Interviewer: The target is a RimI-like ribosomal protein S18 acetylase from Actinomycetes, possibly one domain of it, and the binder is an 84-residue minibinder.

Target sequence: MTVEIRPAVPAEYDAVGELTVEAYSHDGFVRGEYAMTLRAAADRAAKAELWVAADASGLLGTVTYCPVGSVYREIGRDDEGEFRMLGVAGRARGLGIGTALTEHCISRTRELGQRRIVMSSAVYMTTAHRIYERLGFVRLPERDWSPIPGVDLYAFALDL

Starting binder: SREEYRRKIEKYERNYERLLEKVESADSGLQRRIALYRLEANEEYIEELREEIRAEGDEELLERVEEILRRFRELKRRVRRLLR

Predicted complex (target, then binder):
């Protein structure tokens, strides 16, 4: 079974939005306007790069790559890549999809000529942190932040 | 403690600058609603911090937390106008 990583197409946007909300609900609590952000795949595709992992059975996962200038960037500086909203479908967990999507974002950052990729992840998402650490990401504590009180995000970076 | 309160105020000051950037770059109702959600959530906690500092009697920190609360409220009102 061949997994393809490619841009989402418009017909997929609703399914990508639901996949993202469901993946984040599985790993933690998703509430209010944050759920709106996770569901808004069309807006992310228009203002960032919306990528999917897919095979013959359908969508397996998604990630939003946030190039310089995108409103979706949070912690990245102009010389850094950034990705957000990595989600893996429940039926596809344990198949390396999250790793493959992260590796795609690393490759995308290299293609754009940037020397570092960053991301931030909620402190309670320890499984995701293990994936990043295994891929060579290291903590970037000076970029840790909290979009709202009670939601603390650890920043990670990988020099390329 | 005074050091802990100062650190929290500095965090909200950084959050304000980040949110101001988001509001100024927002070009859709969705982006403005996300910013509004973040502004409202921060405001609630800043109000709580203000009451804690008031109870401690620290005039300097009280003035500082009241200033950042005013800024959050002003930006929140601006976003609400943009959504109308």
């Amino acid at each position: 079974m061949t997994v393809e990583i490619r841009p989402a197409v418009p017909a997929e946007y609703d399914a990508v939005g639901e996949l993202t909300v469901e993946a984040y609900s599985h790993d933690g609590f998703v509430r209010g306007e944050y759920a709106m952000t996770l569901r808004a795949a069309a807006d992310r595709a228009a203002k960032a790069e919306l990528w999917v992992a897919a095979d013959a059975s359908g969508l397996l996962g998604t990630v939003t790559y946030c190039p310089v200038g995108s409103v979706y960037r949070e912690i990245g500086r102009d010389d850094e890549g950034e990705f957000r909203m990595l989600g893996v479908a429940g039926r596809a967990r344990g198949l390396g999809i999250g790793t493959a999507l992260t590796e795609h974002c690393i490759s995308r950052t290299r293609e754009l000529g940037q020397r570092r990729i960053v991301m931030s992840s909620a402190v309670y998402m320890t499984t995701a942190h293990r994936i990043y650490e295994r891929l060579g990401f290291v903590r970037l504590p000076e970029r840790d932040w909290s979009p709202i009180p009670g939601v603390d995000l650890y920043a990670f970076a990988l020099d390329l | 403690s005074r050091e802990e309160y100062r650190r929290k105020i500095e965090k909200y000051e950084r959050n304000y600058e980040r949110l101001l950037e988001k509001v100024e770059s927002a070009d859709s109702g969705l982006q403005r609603r996300i910013a509004l959600y973040r502004l409202e959530a921060n405001e609630e906690y800043i109000e709580e911090l203000r009451e804690e500092i008031r109870a401690e009697g620290d005039e300097e920190l009280l003035e500082r937390v009241e200033e950042i609360l005013r800024r959050f409220r002003e930006l929140k009102r601006r976003v609400r106008r943009l959504l109308r």

What is the site like?

Designer: It spans the target's helical residues Glu33, Met36, Asp43 and Lys47, a loop around Val71 to Glu74, and a largely nonpolar loop from Trp145 to Pro149. All structures and outcomes here are computed, not measured. Changes are always in the binder, and the partners they touch belong to the target.

Interviewer: What happens with D27S and A41H?

Designer: Asp27 forms a salt bridge with the target's Lys47, and Ala41 rests against Ile148. The pair ranks worse, so the starting design remains the running best. No reliable pose emerges; a lost charge pair or crowding by histidine could be responsible.

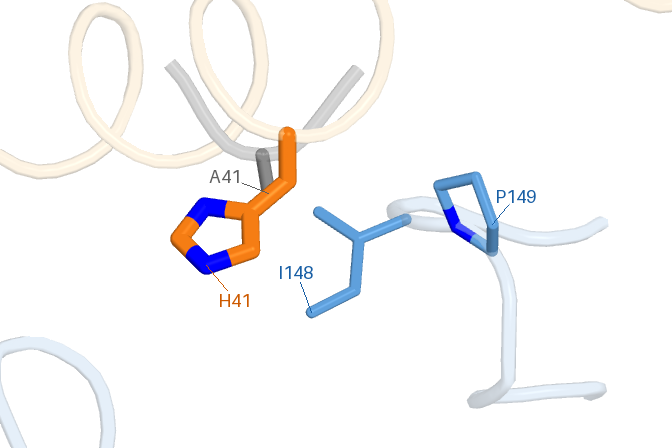
A41H beside Ile148 and Pro149, with the old side chain gray, the new one orange and target residues blue. Here and below, any dashes link polar atoms that lie close in one sampled model; the text goes by what most predictions agree on, which may be fewer bonds.

Interviewer: And Y37G on its own?

Designer: The binder's Tyr37 lies against the target's Glu33 and Ile148. Predicted affinity is lower, and tyrosine stays. The variant's placement is uncertain, but glycine presumably gives up that packing and may loosen the second helix.

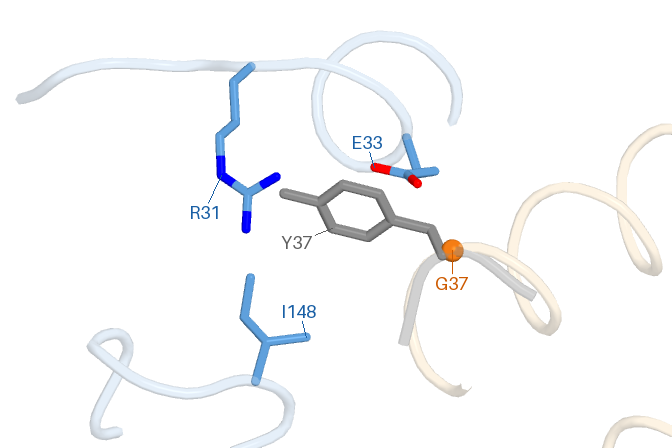
Y37G with the target's Arg31, Glu33 and Ile148.

Interviewer: How about Q31L with N42W?

Designer: Gln31 hydrogen-bonds to Asp43 and Tyr72 and touches Val71, while Asn42 bonds to the Pro147 backbone. The modelled interface improves, and both changes carry forward. Leu31 retains the Val71 contact. Trp42 keeps the backbone bond and spreads across Ser146 to Pro149, plausibly because an indole can both donate a hydrogen bond and cover prolines. Neither change can take sole credit.

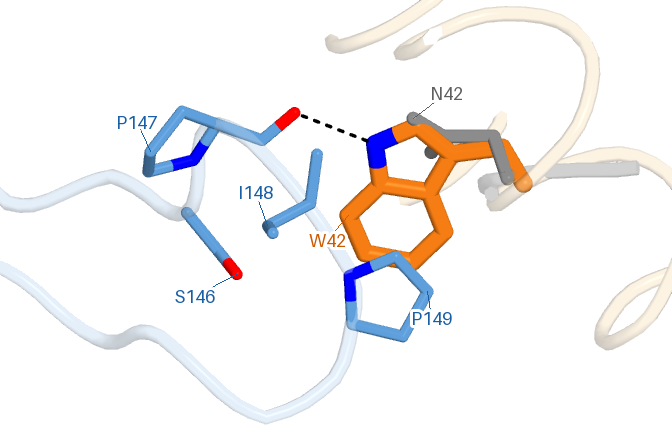
N42W against the target's Ser146 to Pro149.

Interviewer: What do R18A and K22Y do?

Designer: On the first helix, Arg18 leans on Trp145 and bonds to the Glu74 backbone, while Lys22 bonds to the backbone of Val71 and Arg73. This variant ranks far worse and is dropped. It has no dependable pose, perhaps because these loops need long, flexible hydrogen-bond donors.

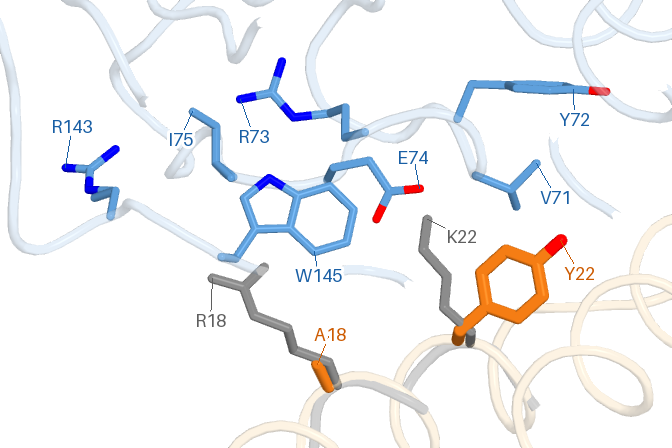
K22Y and R18A laid onto the earlier pose, near the target's Val71 to Ile75 and Trp145.

Interviewer: And the round with S25M and I34D?

Designer: Ser25 grazes Val71, and Ile34 sits against the target's Thr37. Predicted affinity is higher, making this the running best. Met25 now nestles against Val71, Leu31 also reaches Lys47, and Asp34 makes only glancing contact. Better nonpolar cover of Val71 is a possible cause, though the changes come together.

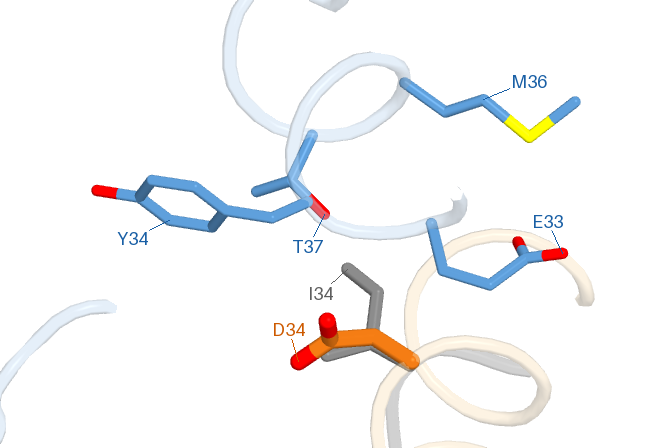
I34D near the target's Glu33, Tyr34, Met36 and Thr37.

Interviewer: What about L30F, R33H and Y37L?

Designer: The binder's Leu30 contacts Met36, Ala40 and Asp43; its Arg33 skims the target's Glu33; its Tyr37 meets Glu33 and Ile148. The modelled interface deteriorates sharply, so none is kept. Phe30 trades Asp43 for Thr37, His33 meets Met36, and Leu37 misses Ile148. That shorter reach may matter, consistent with Y37G.

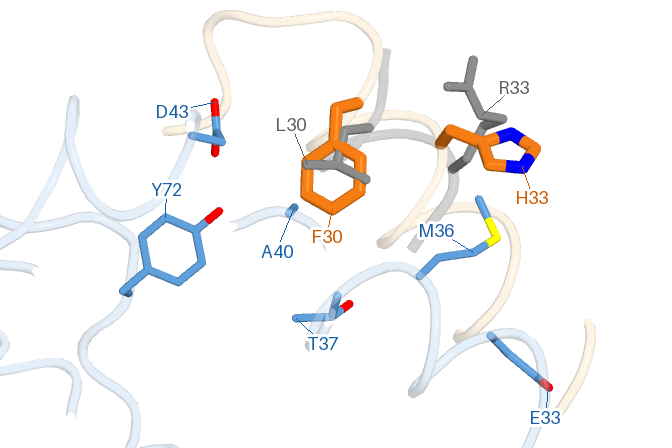
L30F and R33H near the target's Glu33, Met36, Thr37, Ala40 and Asp43.

Interviewer: How does S28N fare?

Designer: Ser28, in the loop between the first two helices, now only brushes Asp43 and Lys47. The change ranks better and is retained. Asn28 hydrogen-bonds to Asp43, probably because its longer amide reaches the carboxylate more easily. Here the gain belongs to a single change.

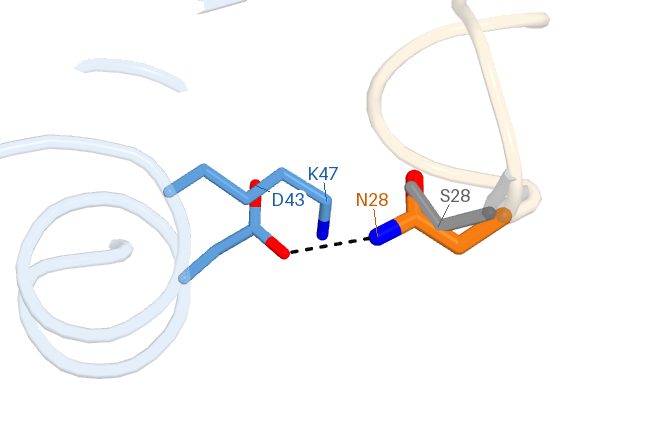
S28N with the target's Asp43 and Lys47.

Interviewer: What follows from D27N and L31M?

Designer: Asp27 pairs with Lys47 but also sits near the negatively charged Asp43. Leu31 touches Lys47 and Val71. Predicted affinity is much lower, and the running best stands. Met31 keeps the same partners, while Asn27 offers Lys47 just a neutral hydrogen bond. The salt bridge may outweigh the nearby repulsion, although methionine could also fit less well.

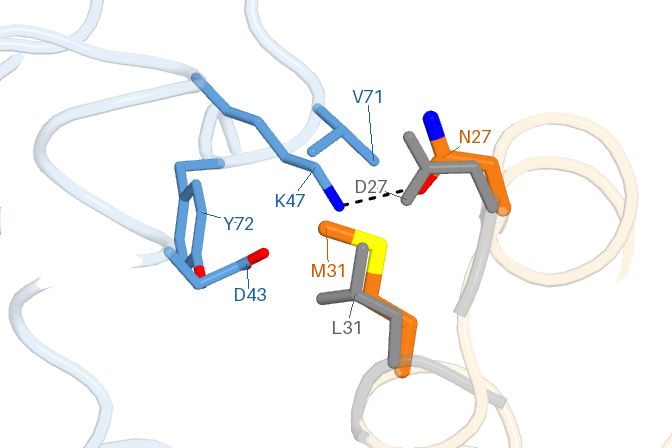
L31M and D27N among the target's Asp43, Lys47, Val71 and Tyr72.

Interviewer: And K11E?

Designer: Lys11, on the first helix, has only marginal contact with Ser146 and Asp152. The modelled interface improves, so Glu11 stays. It scarcely meets Ser146, but elsewhere the binder's Arg33 gains a salt bridge to Glu33 and Ala41 regains Ile148. Its own contacts don't explain the gain.

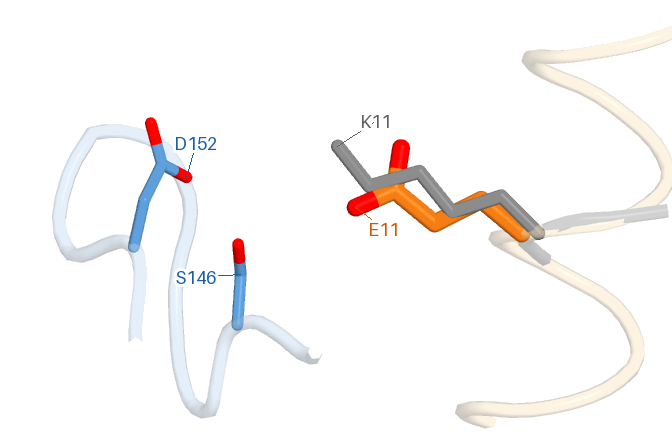
K11E near the target's Ser146 and Asp152.

Interviewer: What of L30N, L31V and R38F together?

Designer: Leu30 covers Met36, Ala40 and Asp43, and Leu31 meets Lys47, Val71 and Tyr72. Arg38 pairs with Glu74 and lies along Pro147 and Ile148. The trio ranks far worse and is discarded. With no trustworthy pose, lost leucine packing is only a guess at the cause.

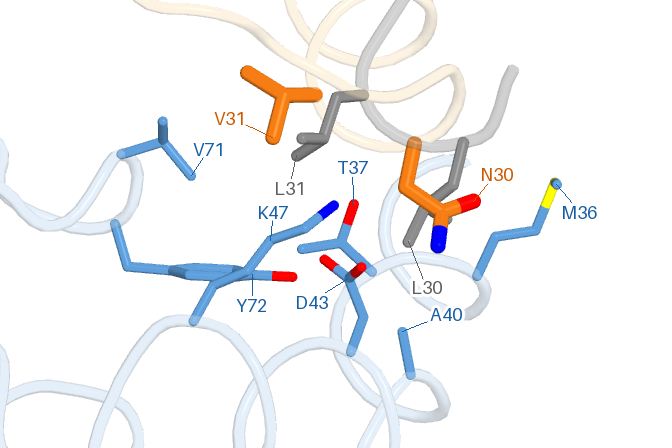
L30N and L31V with the target's Met36, Ala40, Asp43, Lys47 and Val71.

Interviewer: What does E24R do?

Designer: Glu24, on the first helix, makes no consistent contact with the target. The ranking is essentially unchanged, and glutamate remains. Arginine finds no partner either, which likely explains why reversing the charge matters so little.

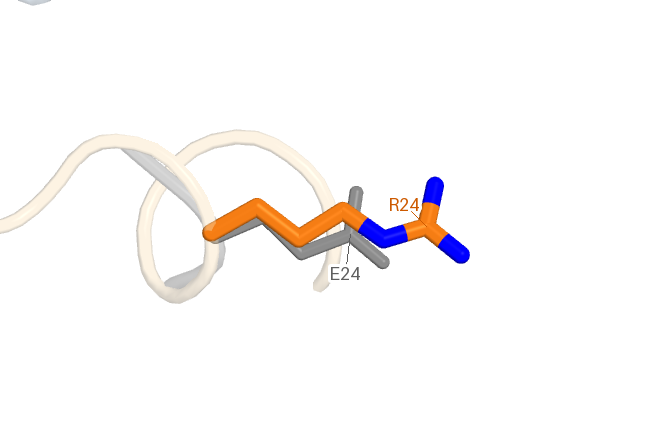
E24R, with no target residue close enough to draw.

Interviewer: How do R38Q, Y45E and L49T fare?

Designer: Arg38 has its Glu74 salt bridge and touches Pro147 and Ile148, but lies near the target's positive Arg84. Tyr45 rests on Pro149, and Leu49 has no lasting partner. Predicted affinity is higher, and all three carry forward. Gln38 keeps Ile148, Glu45 keeps Pro149, Thr49 stays unengaged, and Arg18 gains a bond to the Pro147 backbone. Relief from repulsion by Arg84 may repay the lost bridge, but no change is isolated.

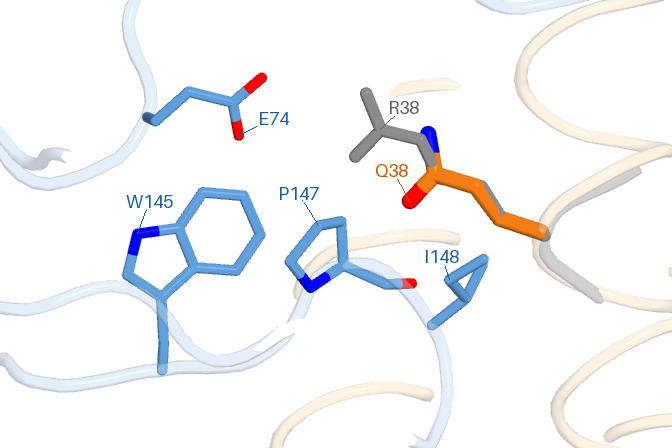
R38Q beside the target's Glu74, Trp145, Pro147 and Ile148.

Interviewer: And L30K with Q38M?

Designer: Leu30 sits on Met36, Ala40 and Asp43, and Gln38 on Ile148. The modelled interface deteriorates greatly, and neither is adopted. Lys30 hardly reaches Met36 and Ala40, Met38 adds Pro147, and the binder's Arg18 and Lys22 lose their backbone bonds. A charged side chain probably suits that nonpolar patch poorly.

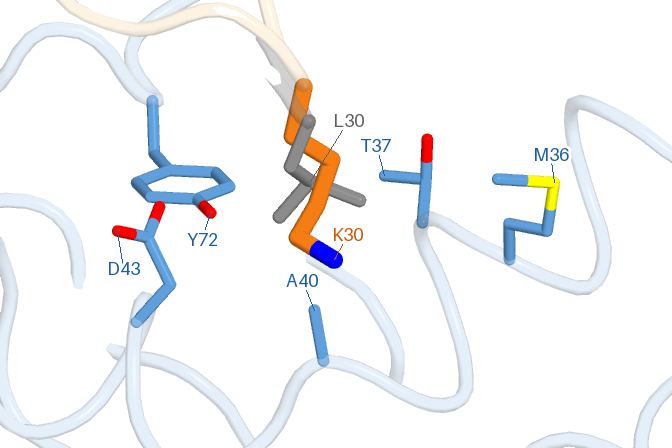
L30K near the target's Met36, Thr37, Ala40, Asp43 and Tyr72.

Interviewer: What happens with R18L and D34S?

Designer: Arg18 lies on Trp145 and bonds to the Pro147 backbone; Asp34 just brushes the target's Thr37. The result ranks far worse and is set aside. Leu18 now meets Val68 and Asp78, while Ser34 meets Trp145. Such different partners suggest that the binder has shifted, possibly for want of arginine's anchoring.

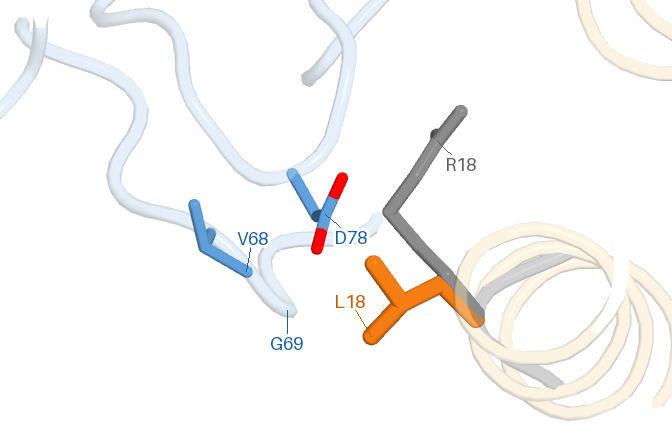
R18L near the target's Val68, Gly69 and Asp78, with the old binder laid onto the new pose.

Interviewer: And R18W with L31Q?

Designer: Arg18 again starts on Trp145 and Pro147, and Leu31 on Lys47 and Val71. Predicted affinity is far lower, so both residues stay as they were. No pose is convincing. Alanine, leucine and tryptophan at position 18 all accompany large losses, hinting that arginine's reach and charge matter, though each comes with another change.

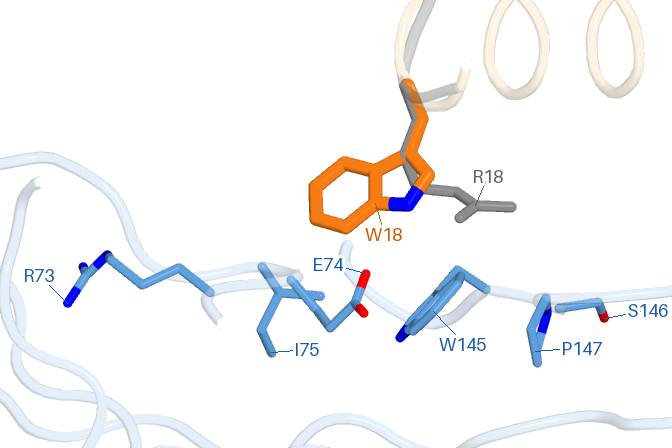
R18W laid onto the earlier pose, near the target's Arg73 to Ile75 and Trp145 to Pro147.

Interviewer: How about D27P and W42Y?

Designer: Asp27 pairs with Lys47, and Trp42 spans Ser146 to Pro149, bonding to the Pro147 backbone. This round ranks far worse and is not kept. Pro27 touches Lys47 without a charge pair. Tyr42 bonds to the Ser146 backbone instead and covers just Ile148 and Pro149, while Lys22 loses its backbone bonds. Either change could be responsible.

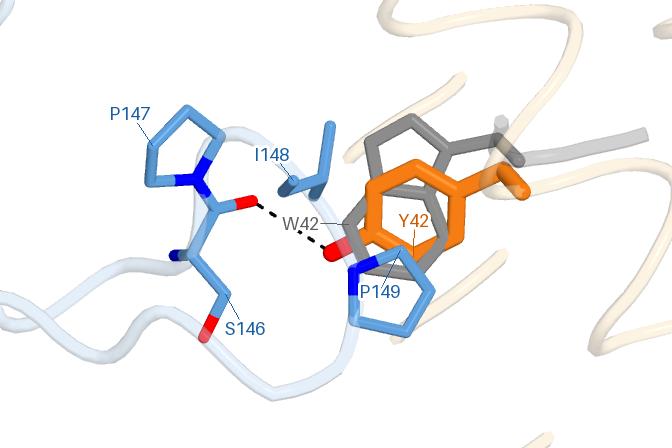
W42Y beside the target's Ser146 to Pro149.

Interviewer: What if W42Y comes with M25S?

Designer: Met25 rests on Val71, and Trp42 on that same loop. Again the modelled interface deteriorates severely, leaving the running best in place. Ser25 still contacts Val71, and Tyr42 repeats its narrower coverage. The shared tyrosine is the likelier culprit, although it never appears alone.

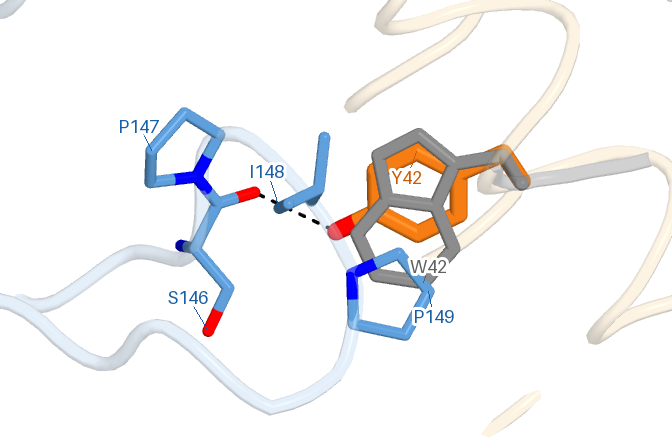
W42Y with the target's Ser146, Pro147, Ile148 and Pro149.

Interviewer: And N15A, K22Q and D34M?

Designer: Asn15 lightly touches Ser146, as Asp34 does Thr37. Lys22 bonds to the backbone of Val71 and Arg73 and forms a salt bridge with Glu74. Predicted affinity is much lower, and the changes are dropped. The binder cannot be placed reliably. Losing lysine seems the most plausible cause, since glutamine is shorter and uncharged.

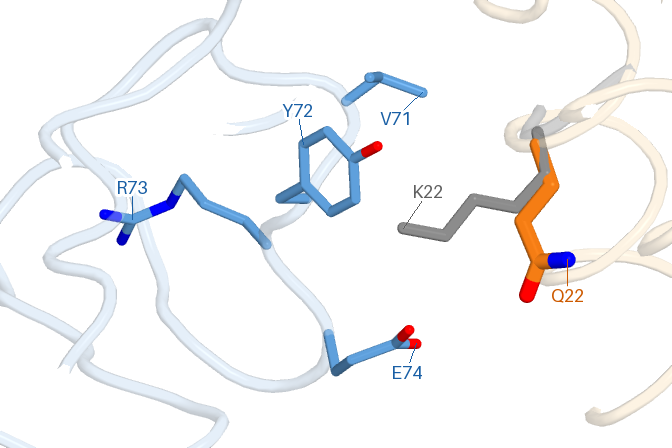
K22Q laid onto the earlier pose, beside the target's Val71 to Glu74.

Interviewer: Which design comes out best overall?

Designer: The one carrying K11E, S25M, S28N, Q31L, I34D, R38Q, N42W, Y45E and L49T. It ranks far better than the start, and its interface is confidently predicted.

Final binder: SREEYRRKIEEYERNYERLLEKVEMADNGLLRRDALYQLEAWEEEIEETREEIRAEGDEELLERVEEILRRFRELKRRVRRLLR

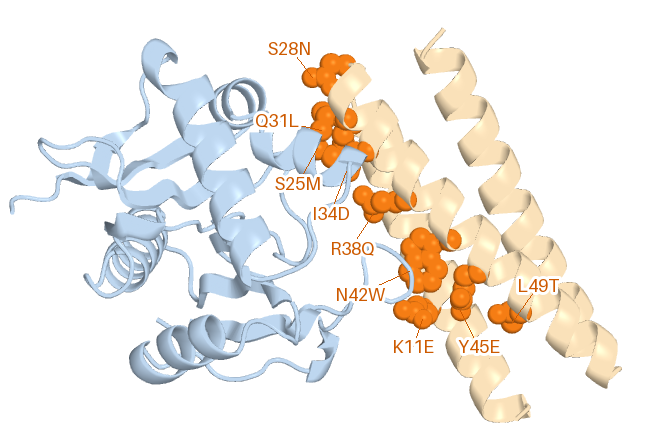
The final complex, with the target pale blue, the binder pale orange and side chains that differ from the start as orange spheres.

Interviewer: So what does this target want from a binder?

Designer: The predictions favor long, positive donors on the first helix: Arg18 for the target's Trp145 and Pro147, and Lys22 for its Val71 to Glu74 loop. In the binder's connecting loop, they favor a negative Asp27 facing Lys47 and an amide at 28 for Asp43.

They also favor nonpolar Met25 and Leu31 against the target's Val71, Leu30 against Met36 and Ala40, Tyr37 reaching Ile148, and a broad Trp42 across Ser146 to Pro149. Neutral glutamine appears suitable at 38, where arginine lies near the target's Arg84.

They disfavor designs that replace Arg18 or Lys22, neutralize Asp27, make position 30 polar or aromatic, or shrink the side chains at 37 and 42. Most of those changes come in groups, so their individual effects remain inferences.